The starting design is a 113-residue nanobody that sits against strands and loops of its target, an outer membrane protein beta-barrel domain-containing protein from Alphaproteobacteria. All structures here are computer models, and every binding outcome is a prediction drawn from them, not a measurement.

Target sequence: MPYILHRIALAAFLCAAVAPTSSRGAETPDADQFGEAIFGFGGVLTDENMGRSANPFGVSYENRITAGVGYQRYFYRPHDVQVGMEVGVAARAIGGVTGEVWGGPVIRYDGFSIANTINISPSFTAGLSAVSGTHRGREQRLEERYEGNAALLFYLGPELNVSFADTPEVEAFWRLHHRSGANGTLGNMRGAMNANVLGLRLRY

Starting nanobody: EVQLVESGGGVVQPGGSLRLSCVASRITELPIFMAWYRQTPGNQRDWLATINYDGDSGYADSVKGRFTVSRDNAKNTVYLQMNSLRPEDTALYYCRDWNSVYWGQGTLVTVSS

Modelled complex:
Amino acid sequence: MPYILHRIALAAFLCAAVAPTSSRGAETPDADQFGEAIFGFGGVLTDENMGRSANPFGVSYENRITAGVGYQRYFYRPHDVQVGMEVGVAARAIGGVTGEVWGGPVIRYDGFSIANTINISPSFTAGLSAVSGTHRGREQRLEERYEGNAALLFYLGPELNVSFADTPEVEAFWRLHHRSGANGTLGNMRGAMNANVLGLRLRY
Amino acid sequence: EVQLVESGGGVVQPGGSLRLSCVASRITELPIFMAWYRQTPGNQRDWLATINYDGDSGYADSVKGRFTVSRDNAKNTVYLQMNSLRPEDTALYYCRDWNSVYWGQGTLVTVSS
Repeated sequence: MPYILHRIALAAFLCAAVAPTSSRGAETPDADQFGEAIFGFGGVLTDENMGRSANPFGVSYENRITAGVGYQRYFYRPHDVQVGMEVGVAARAIGGVTGEVWGGPVIRYDGFSIANTINISPSFTAGLSAVSGTHRGREQRLEERYEGNAALLFYLGPELNVSFADTPEVEAFWRLHHRSGANGTLGNMRGAMNANVLGLRLRY
Repeated sequence: EVQLVESGGGVVQPGGSLRLSCVASRITELPIFMAWYRQTPGNQRDWLATINYDGDSGYADSVKGRFTVSRDNAKNTVYLQMNSLRPEDTALYYCRDWNSVYWGQGTLVTVSS
């Protein structure tokens, strides 16, 4: 218990420490070409590795769900690309309840459109993820199999975002929410958790 | 500190024309997707037109055939040519980088008989 709380607190602290602060109430737009966003999502954990889970229609799911919220702040925008930081919190449910926090850099590409009315933006978050305990199912099974510790793992979140010209502040997204030890590099884990999630983002 | 500054608004009679400009400052090139919107008091902003970097455009049905969006990437400027103006076109007009969160101050267009 204490080690999990310290890991969650450390991950949240590190993510908060890298989040940029905006100007103090000045109306000047000196940093305002970059944006902030909040988002919420829900989805289902898969019973397969990351590669197979990237096809949400052909993957085997387990009877476990996740839901969460997050925050992004962007601070660099070369051409069609935006670079920022993301932090988030989630719960995993069915078969008990476990918590997760994650954070790291995010990059997105805004150069695709359909008929100049729909924007499609692939994005990718990479960083660290800490949990209150492994969730029943694949995550716990792999922790036991590898005799590992999945409390703190690498986070990867490949994502596709869709927005419409008439409501450009709102995006819908699909994300593969992934935690792994990168072949034993962290926590003596080879994989751990995948979920296909859908969400909404408010950009401001 | 990129800023989008709209200009070219004014008062015009029904059937008249105006050209609005949107100038981006302090950048080397315009964003890939730029758009025009308008807002009347008490209403939501309405999308009018979008233009990509290559000059391909899309329009809302309410302005199709009357409004033309264009861009001059060398001048970091997007234009909205408005023809056959009607009293219901009276609004505050905004440009926006579609993938940013930034709204400018807008330029007022008044169409009065």

Numbering runs sequentially along each chain, without an antibody scheme. In the binder's CDR3, W98 lies against target N116 to N119, F164, A165 and P168, while N99 and V101 meet target R203. From CDR1, binder I32 touches target D80, and binder F33 rests on target G111 to S113. CDR2 reaches target N116, and framework residues Y37 and W47 sit by target A165. Each candidate makes one replacement in the binder and is compared with the template, the best design so far.

Q: What does W98R do in CDR3?

A: It is predicted to weaken binding. Arginine gives up most of tryptophan's broad packing and hydrogen-bonds to target N119, S121 and nearby backbone. The pose shifts, and the salt bridge from binder D97 to target R77 disappears. The new polar contacts apparently cannot make up for the large ring.

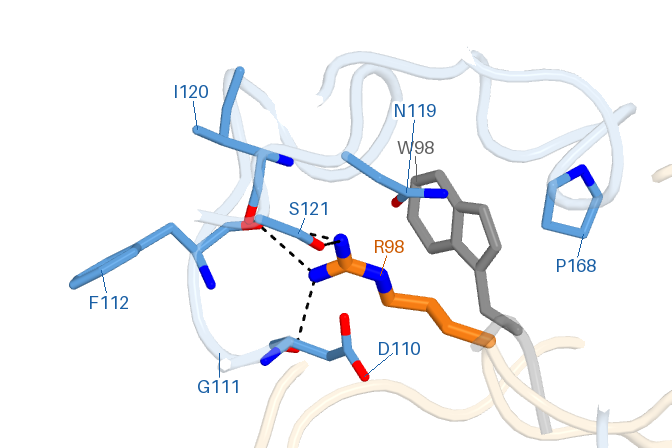
W98R near target D110, N119 and S121, with the old side chain gray, the new one orange and target residues blue. Each close-up shows one of several predicted models, with close polar atoms joined by dashes; the text goes by what most predictions agree on, which may be fewer bonds.

Q: How does N52D fare in CDR2?

A: Binding is predicted to weaken sharply, and the candidate cannot be placed reliably. Binder N52 only grazes target N116, so its contacts do not explain why adding a negative charge costs so much.

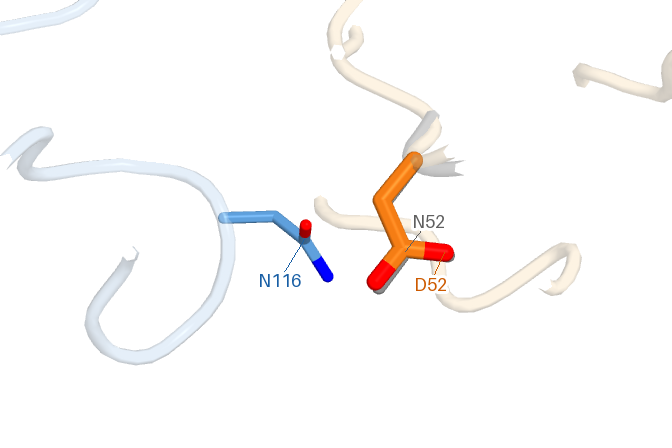
N52D beside target N116, with the variant laid onto the template's pose.

Q: What follows from F33I in CDR1?

A: Predicted binding stays about the same. Phenylalanine covers target G111, F112 and S113, whereas isoleucine keeps only S113. Hydrogen bonds come and go elsewhere, perhaps offsetting the smaller footprint, and the template keeps F33.

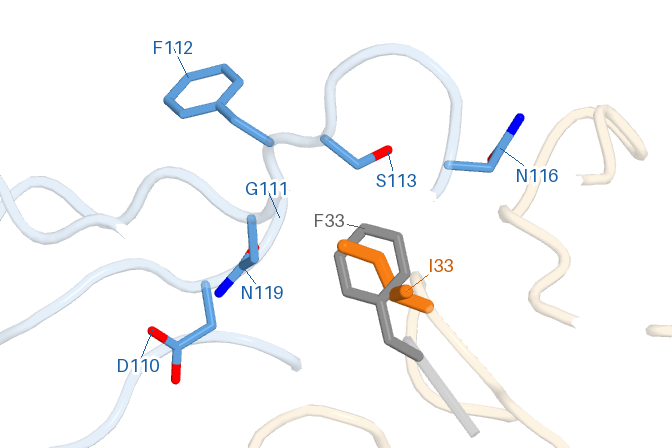
F33I with target G111, F112 and S113.

Q: What about V101N in CDR3?

A: This replacement is predicted to weaken binding greatly, leaving no trustworthy pose. Valine fits against target G35, R203 and Y204, a spot that may suit a nonpolar side chain better than an amide needing hydrogen-bond partners.

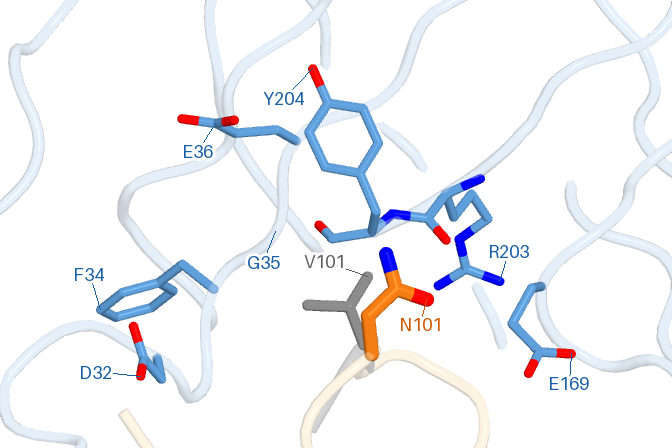
V101N laid onto the template's pose near target G35, R203 and Y204.

Q: How does D56R in CDR2 compare?

A: It is predicted to weaken binding severely, and its placement is uncertain. Binder D56 bonds to target N116 through its backbone, which arginine also has. Reversed charge or added bulk may be responsible, but that contact does not settle it.

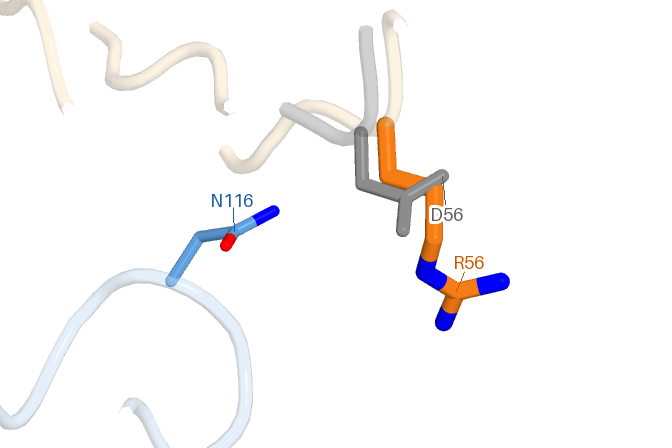
D56R beside target N116.

Q: What is the effect of N99D in CDR3?

A: The model predicts much weaker binding and finds no convincing arrangement. Binder N99 hydrogen-bonds to target Q82 and R203 and lies against target D110. Aspartate might seem a match for R203, but it could also repel D110.

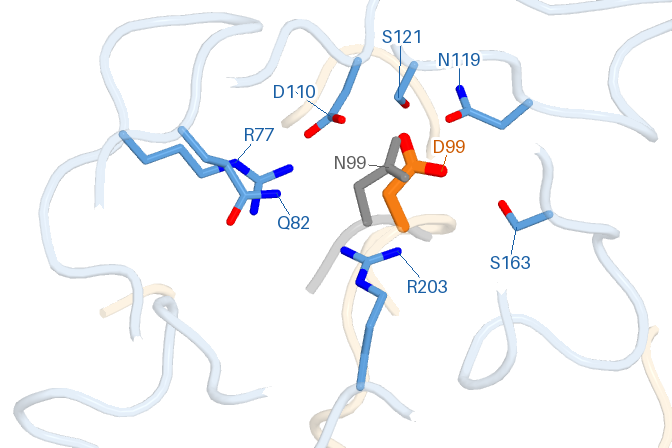
N99D laid onto the template's pose among target Q82, D110 and R203.

Q: And F33H in CDR1?

A: Predicted binding weakens drastically, with no dependable pose. Histidine keeps a ring where phenylalanine meets target G111 to S113, but is more polar. Since isoleucine is tolerated in this template, nonpolar character seems to matter more than a ring alone.

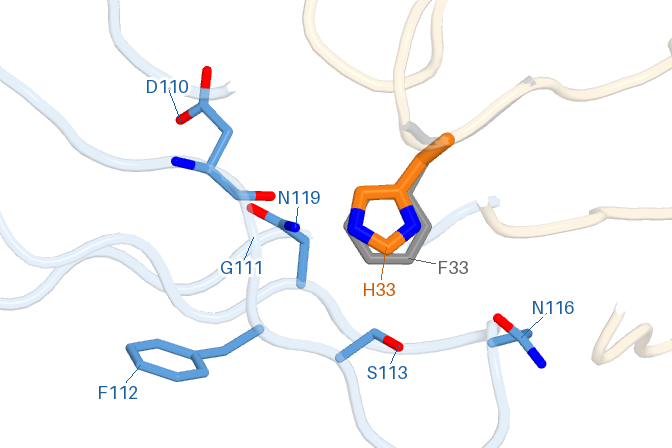
F33H laid onto the template's pose by target G111, F112 and S113.

Q: What happens with S100P in CDR3?

A: It is predicted to weaken binding heavily, and the complex cannot be modeled with confidence. Serine only brushes target R77 and R203. Proline restricts the backbone and may distort the loop carrying binder W98, N99 and V101.

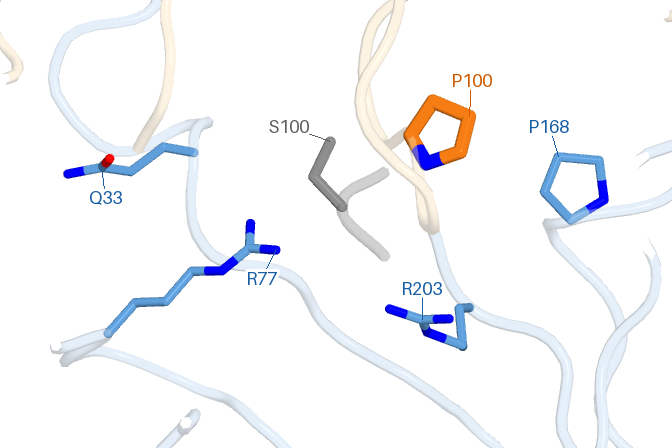
S100P laid onto the template's pose near target R77 and R203.

Q: Where does W98V in CDR3 leave the design?

A: Binding is predicted to be far weaker, and no reliable pose emerges. Valine is nonpolar but probably too short to span target N116 to N119 and F164 to P168. Together with the arginine result, this suggests a need for a large, flat side chain.

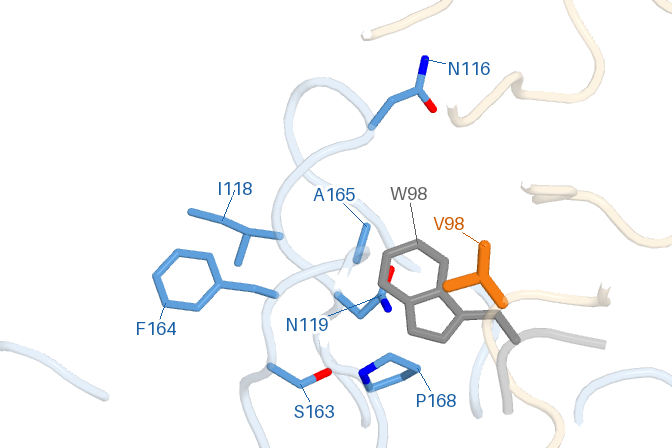
W98V with target I118, N119, F164 and P168.

Q: What does Y102K do in CDR3?

A: It leaves predicted binding essentially unchanged. Tyrosine rests on target D32, while lysine hardly reaches it and forms no salt bridge despite their opposite charges. The template stays as it is.

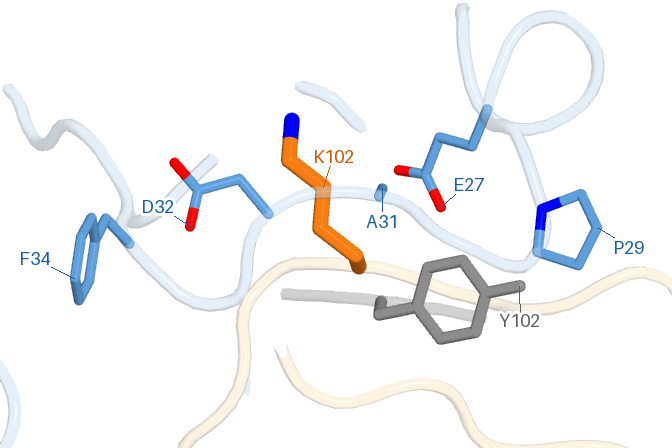
Y102K near target D32.

Q: How does V101A fare in CDR3?

A: Alanine is predicted to weaken binding. It keeps valine's contact with target Y204 but loses G35 and R203. The penalty is smaller than with asparagine, suggesting that this site wants both nonpolar character and enough bulk.

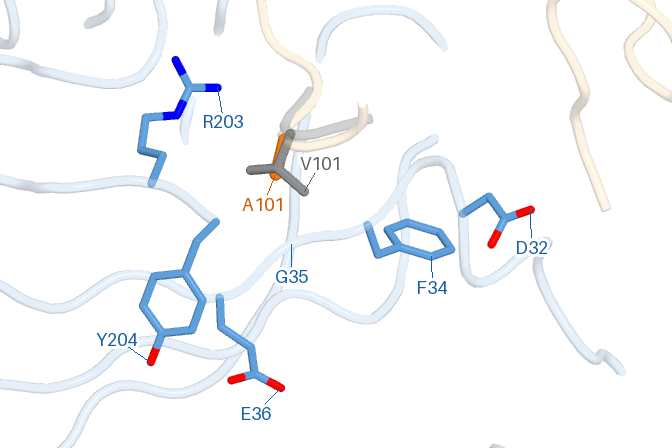
V101A with target G35, R203 and Y204.

Q: What comes of I32T in CDR1?

A: It is predicted to strengthen binding. Isoleucine merely leans on target D80, whereas threonine hydrogen-bonds to it through both side chain and backbone. A hydroxyl is plausibly a better neighbor for a carboxylate than a hydrocarbon is. This candidate becomes the template.

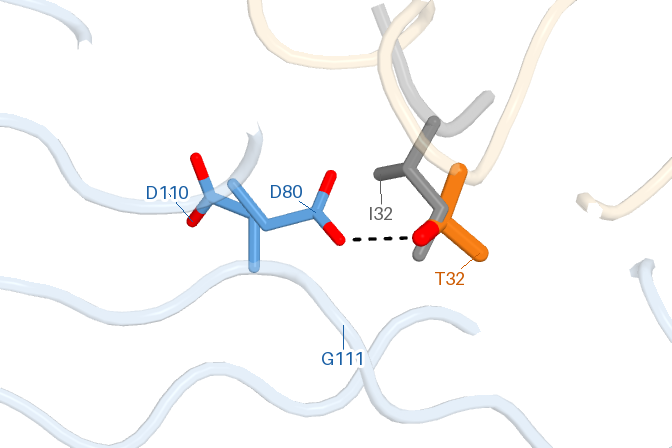
I32T beside target D80.

Q: What about Y102R in CDR3?

A: Predicted binding holds roughly level. In this template, tyrosine touches target Q33 and hydrogen-bonds to the backbone of target F34, while arginine only skims target D30 and Q33. As with lysine, losing the tyrosine contacts seems to matter little. Y102 stays.

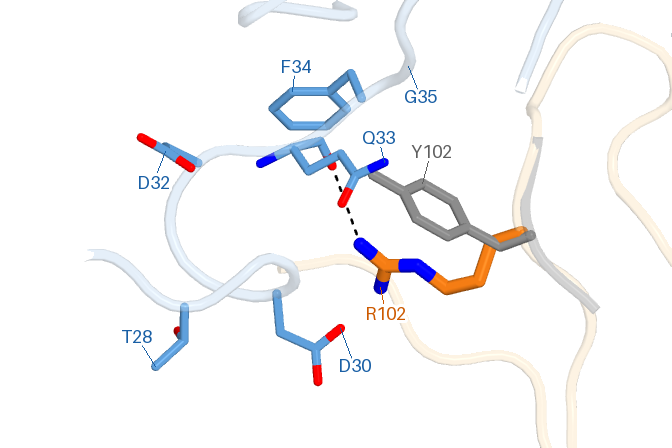
Y102R near target D30, Q33 and F34.

Q: How does D56E in CDR2 compare?

A: No clear change in binding is predicted. Aspartate now has only slight contact with target N116. Glutamate makes a backbone hydrogen bond there, but binder N99 loses one to target R203. Keeping the negative charge appears acceptable, and D56 is retained.

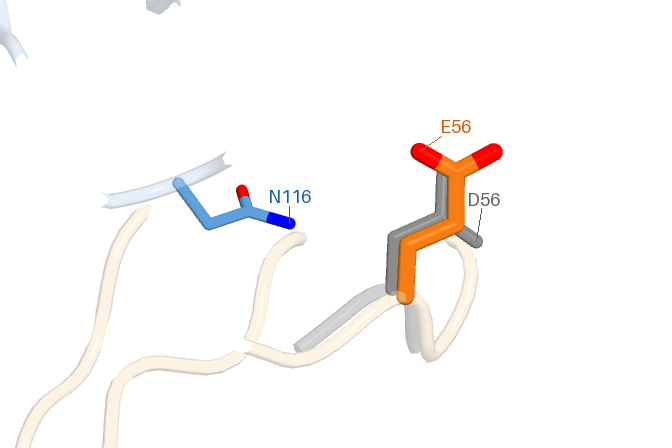
D56E beside target N116.

Q: What is the effect of T32N in CDR1?

A: The replacement is predicted to strengthen binding. Asparagine keeps a side-chain hydrogen bond to target D80 and also packs against it, though the backbone bond is lost. Its amide may fit the carboxylate better than threonine's shorter hydroxyl does. N32 enters the template.

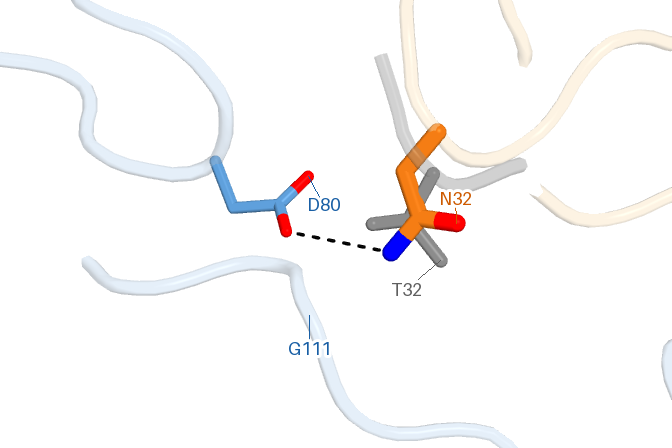
T32N with target D80 and G111.

Q: What does F33I do in CDR1 with binder N32 in place?

A: Here it is predicted to weaken binding. Phenylalanine sits on target G111 and S113, but isoleucine makes only glancing contact, and binder N32 loses its hydrogen bond to target D80. The ring may help position its neighbor, which would explain why a previously neutral replacement now has a cost. F33 stays.

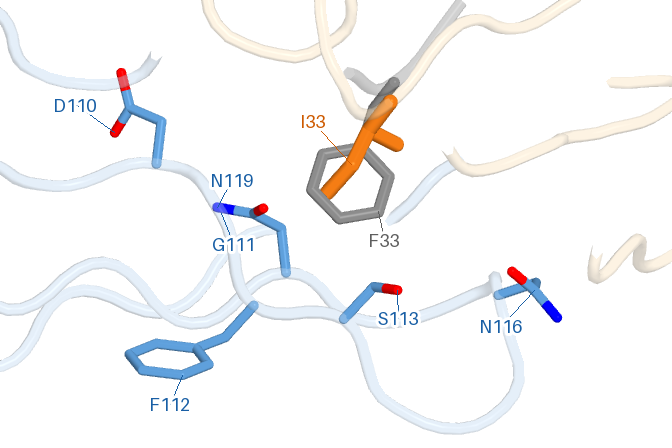
F33I with target D110, G111 and S113.

Q: What follows from S100G in CDR3?

A: Binding is predicted to strengthen. Serine contacts target Q33 in this template, while glycine only just reaches target R77. The gains lie elsewhere: binder R45 forms a salt bridge with target E169, and binder W98 hydrogen-bonds to target S163. Glycine may let the loop settle in a way that proline would prevent. G100 is carried forward.

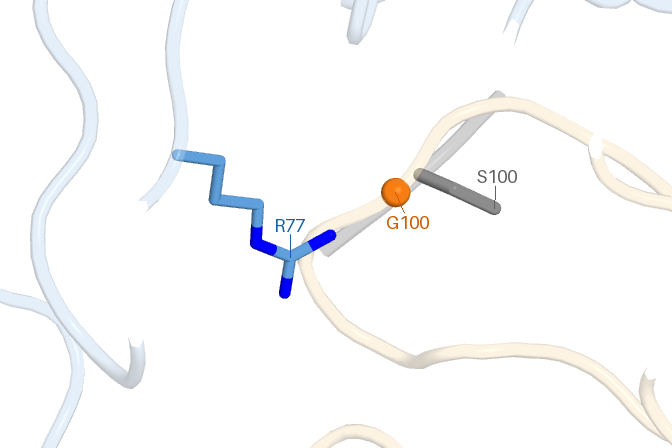
S100G near target R77, with the old binder laid onto the new pose.

Q: How does P31E fare in CDR1?

A: It is predicted to weaken binding substantially, with no credible pose. Proline makes scant contact with target R77, so the contacts do not explain the result. Glutamate could pair with that arginine, but proline may be needed to shape the loop.

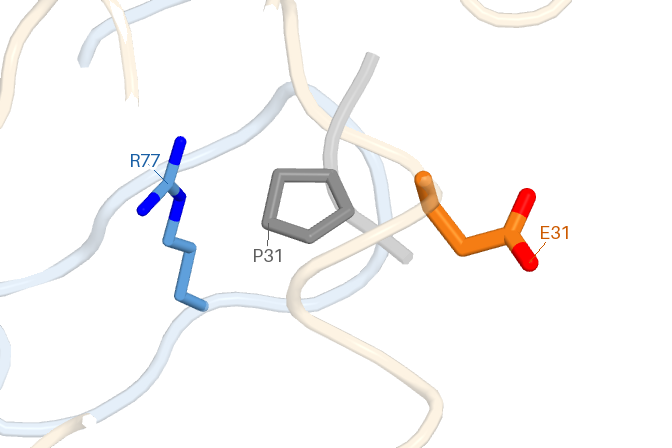
P31E laid onto the template's pose near target R77.

The best design overall carries I32N, reached by way of threonine, and S100G. It is predicted to bind far more strongly than the starting nanobody, and its interface is modeled with confidence.

Final nanobody: EVQLVESGGGVVQPGGSLRLSCVASRITELPNFMAWYRQTPGNQRDWLATINYDGDSGYADSVKGRFTVSRDNAKNTVYLQMNSLRPEDTALYYCRDWNGVYWGQGTLVTVSS

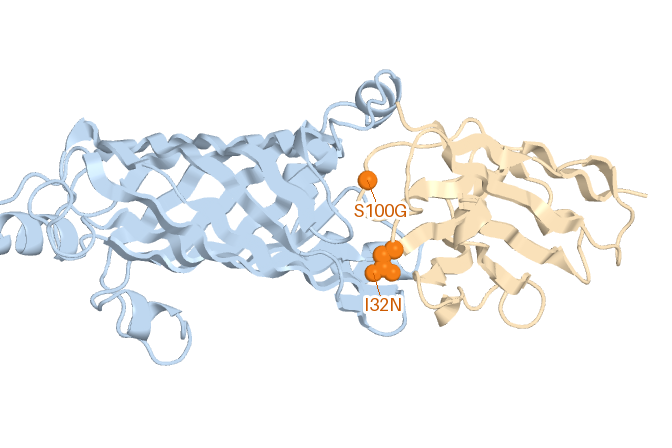
The whole final complex, with the target pale blue, the binder pale orange and side chains that differ from the start as orange spheres.

The predictions favor an interface built around binder CDR3: tryptophan at 98 across target N116 to N119 and F164 to P168, a neutral amide at 99 between target D110 and R203, flexible glycine at 100, and nonpolar valine at 101 against target G35, R203 and Y204. In CDR1, they favor proline at 31, a hydrogen-bond donor at 32 for target D80, preferably asparagine, and phenylalanine at 33 over target G111 and S113. Binder Y37 and W47 add packing, and binder R45 and D97 pair with target E169 and R77, though none of these four is tested by replacement.

Binder position 102 tolerates lysine or arginine, and 56 accepts either acidic residue. The predictions argue against smaller or more polar side chains at binder positions 33, 98 and 101, new negative charges at 31, 52 and 99, arginine at 56, and proline at 100.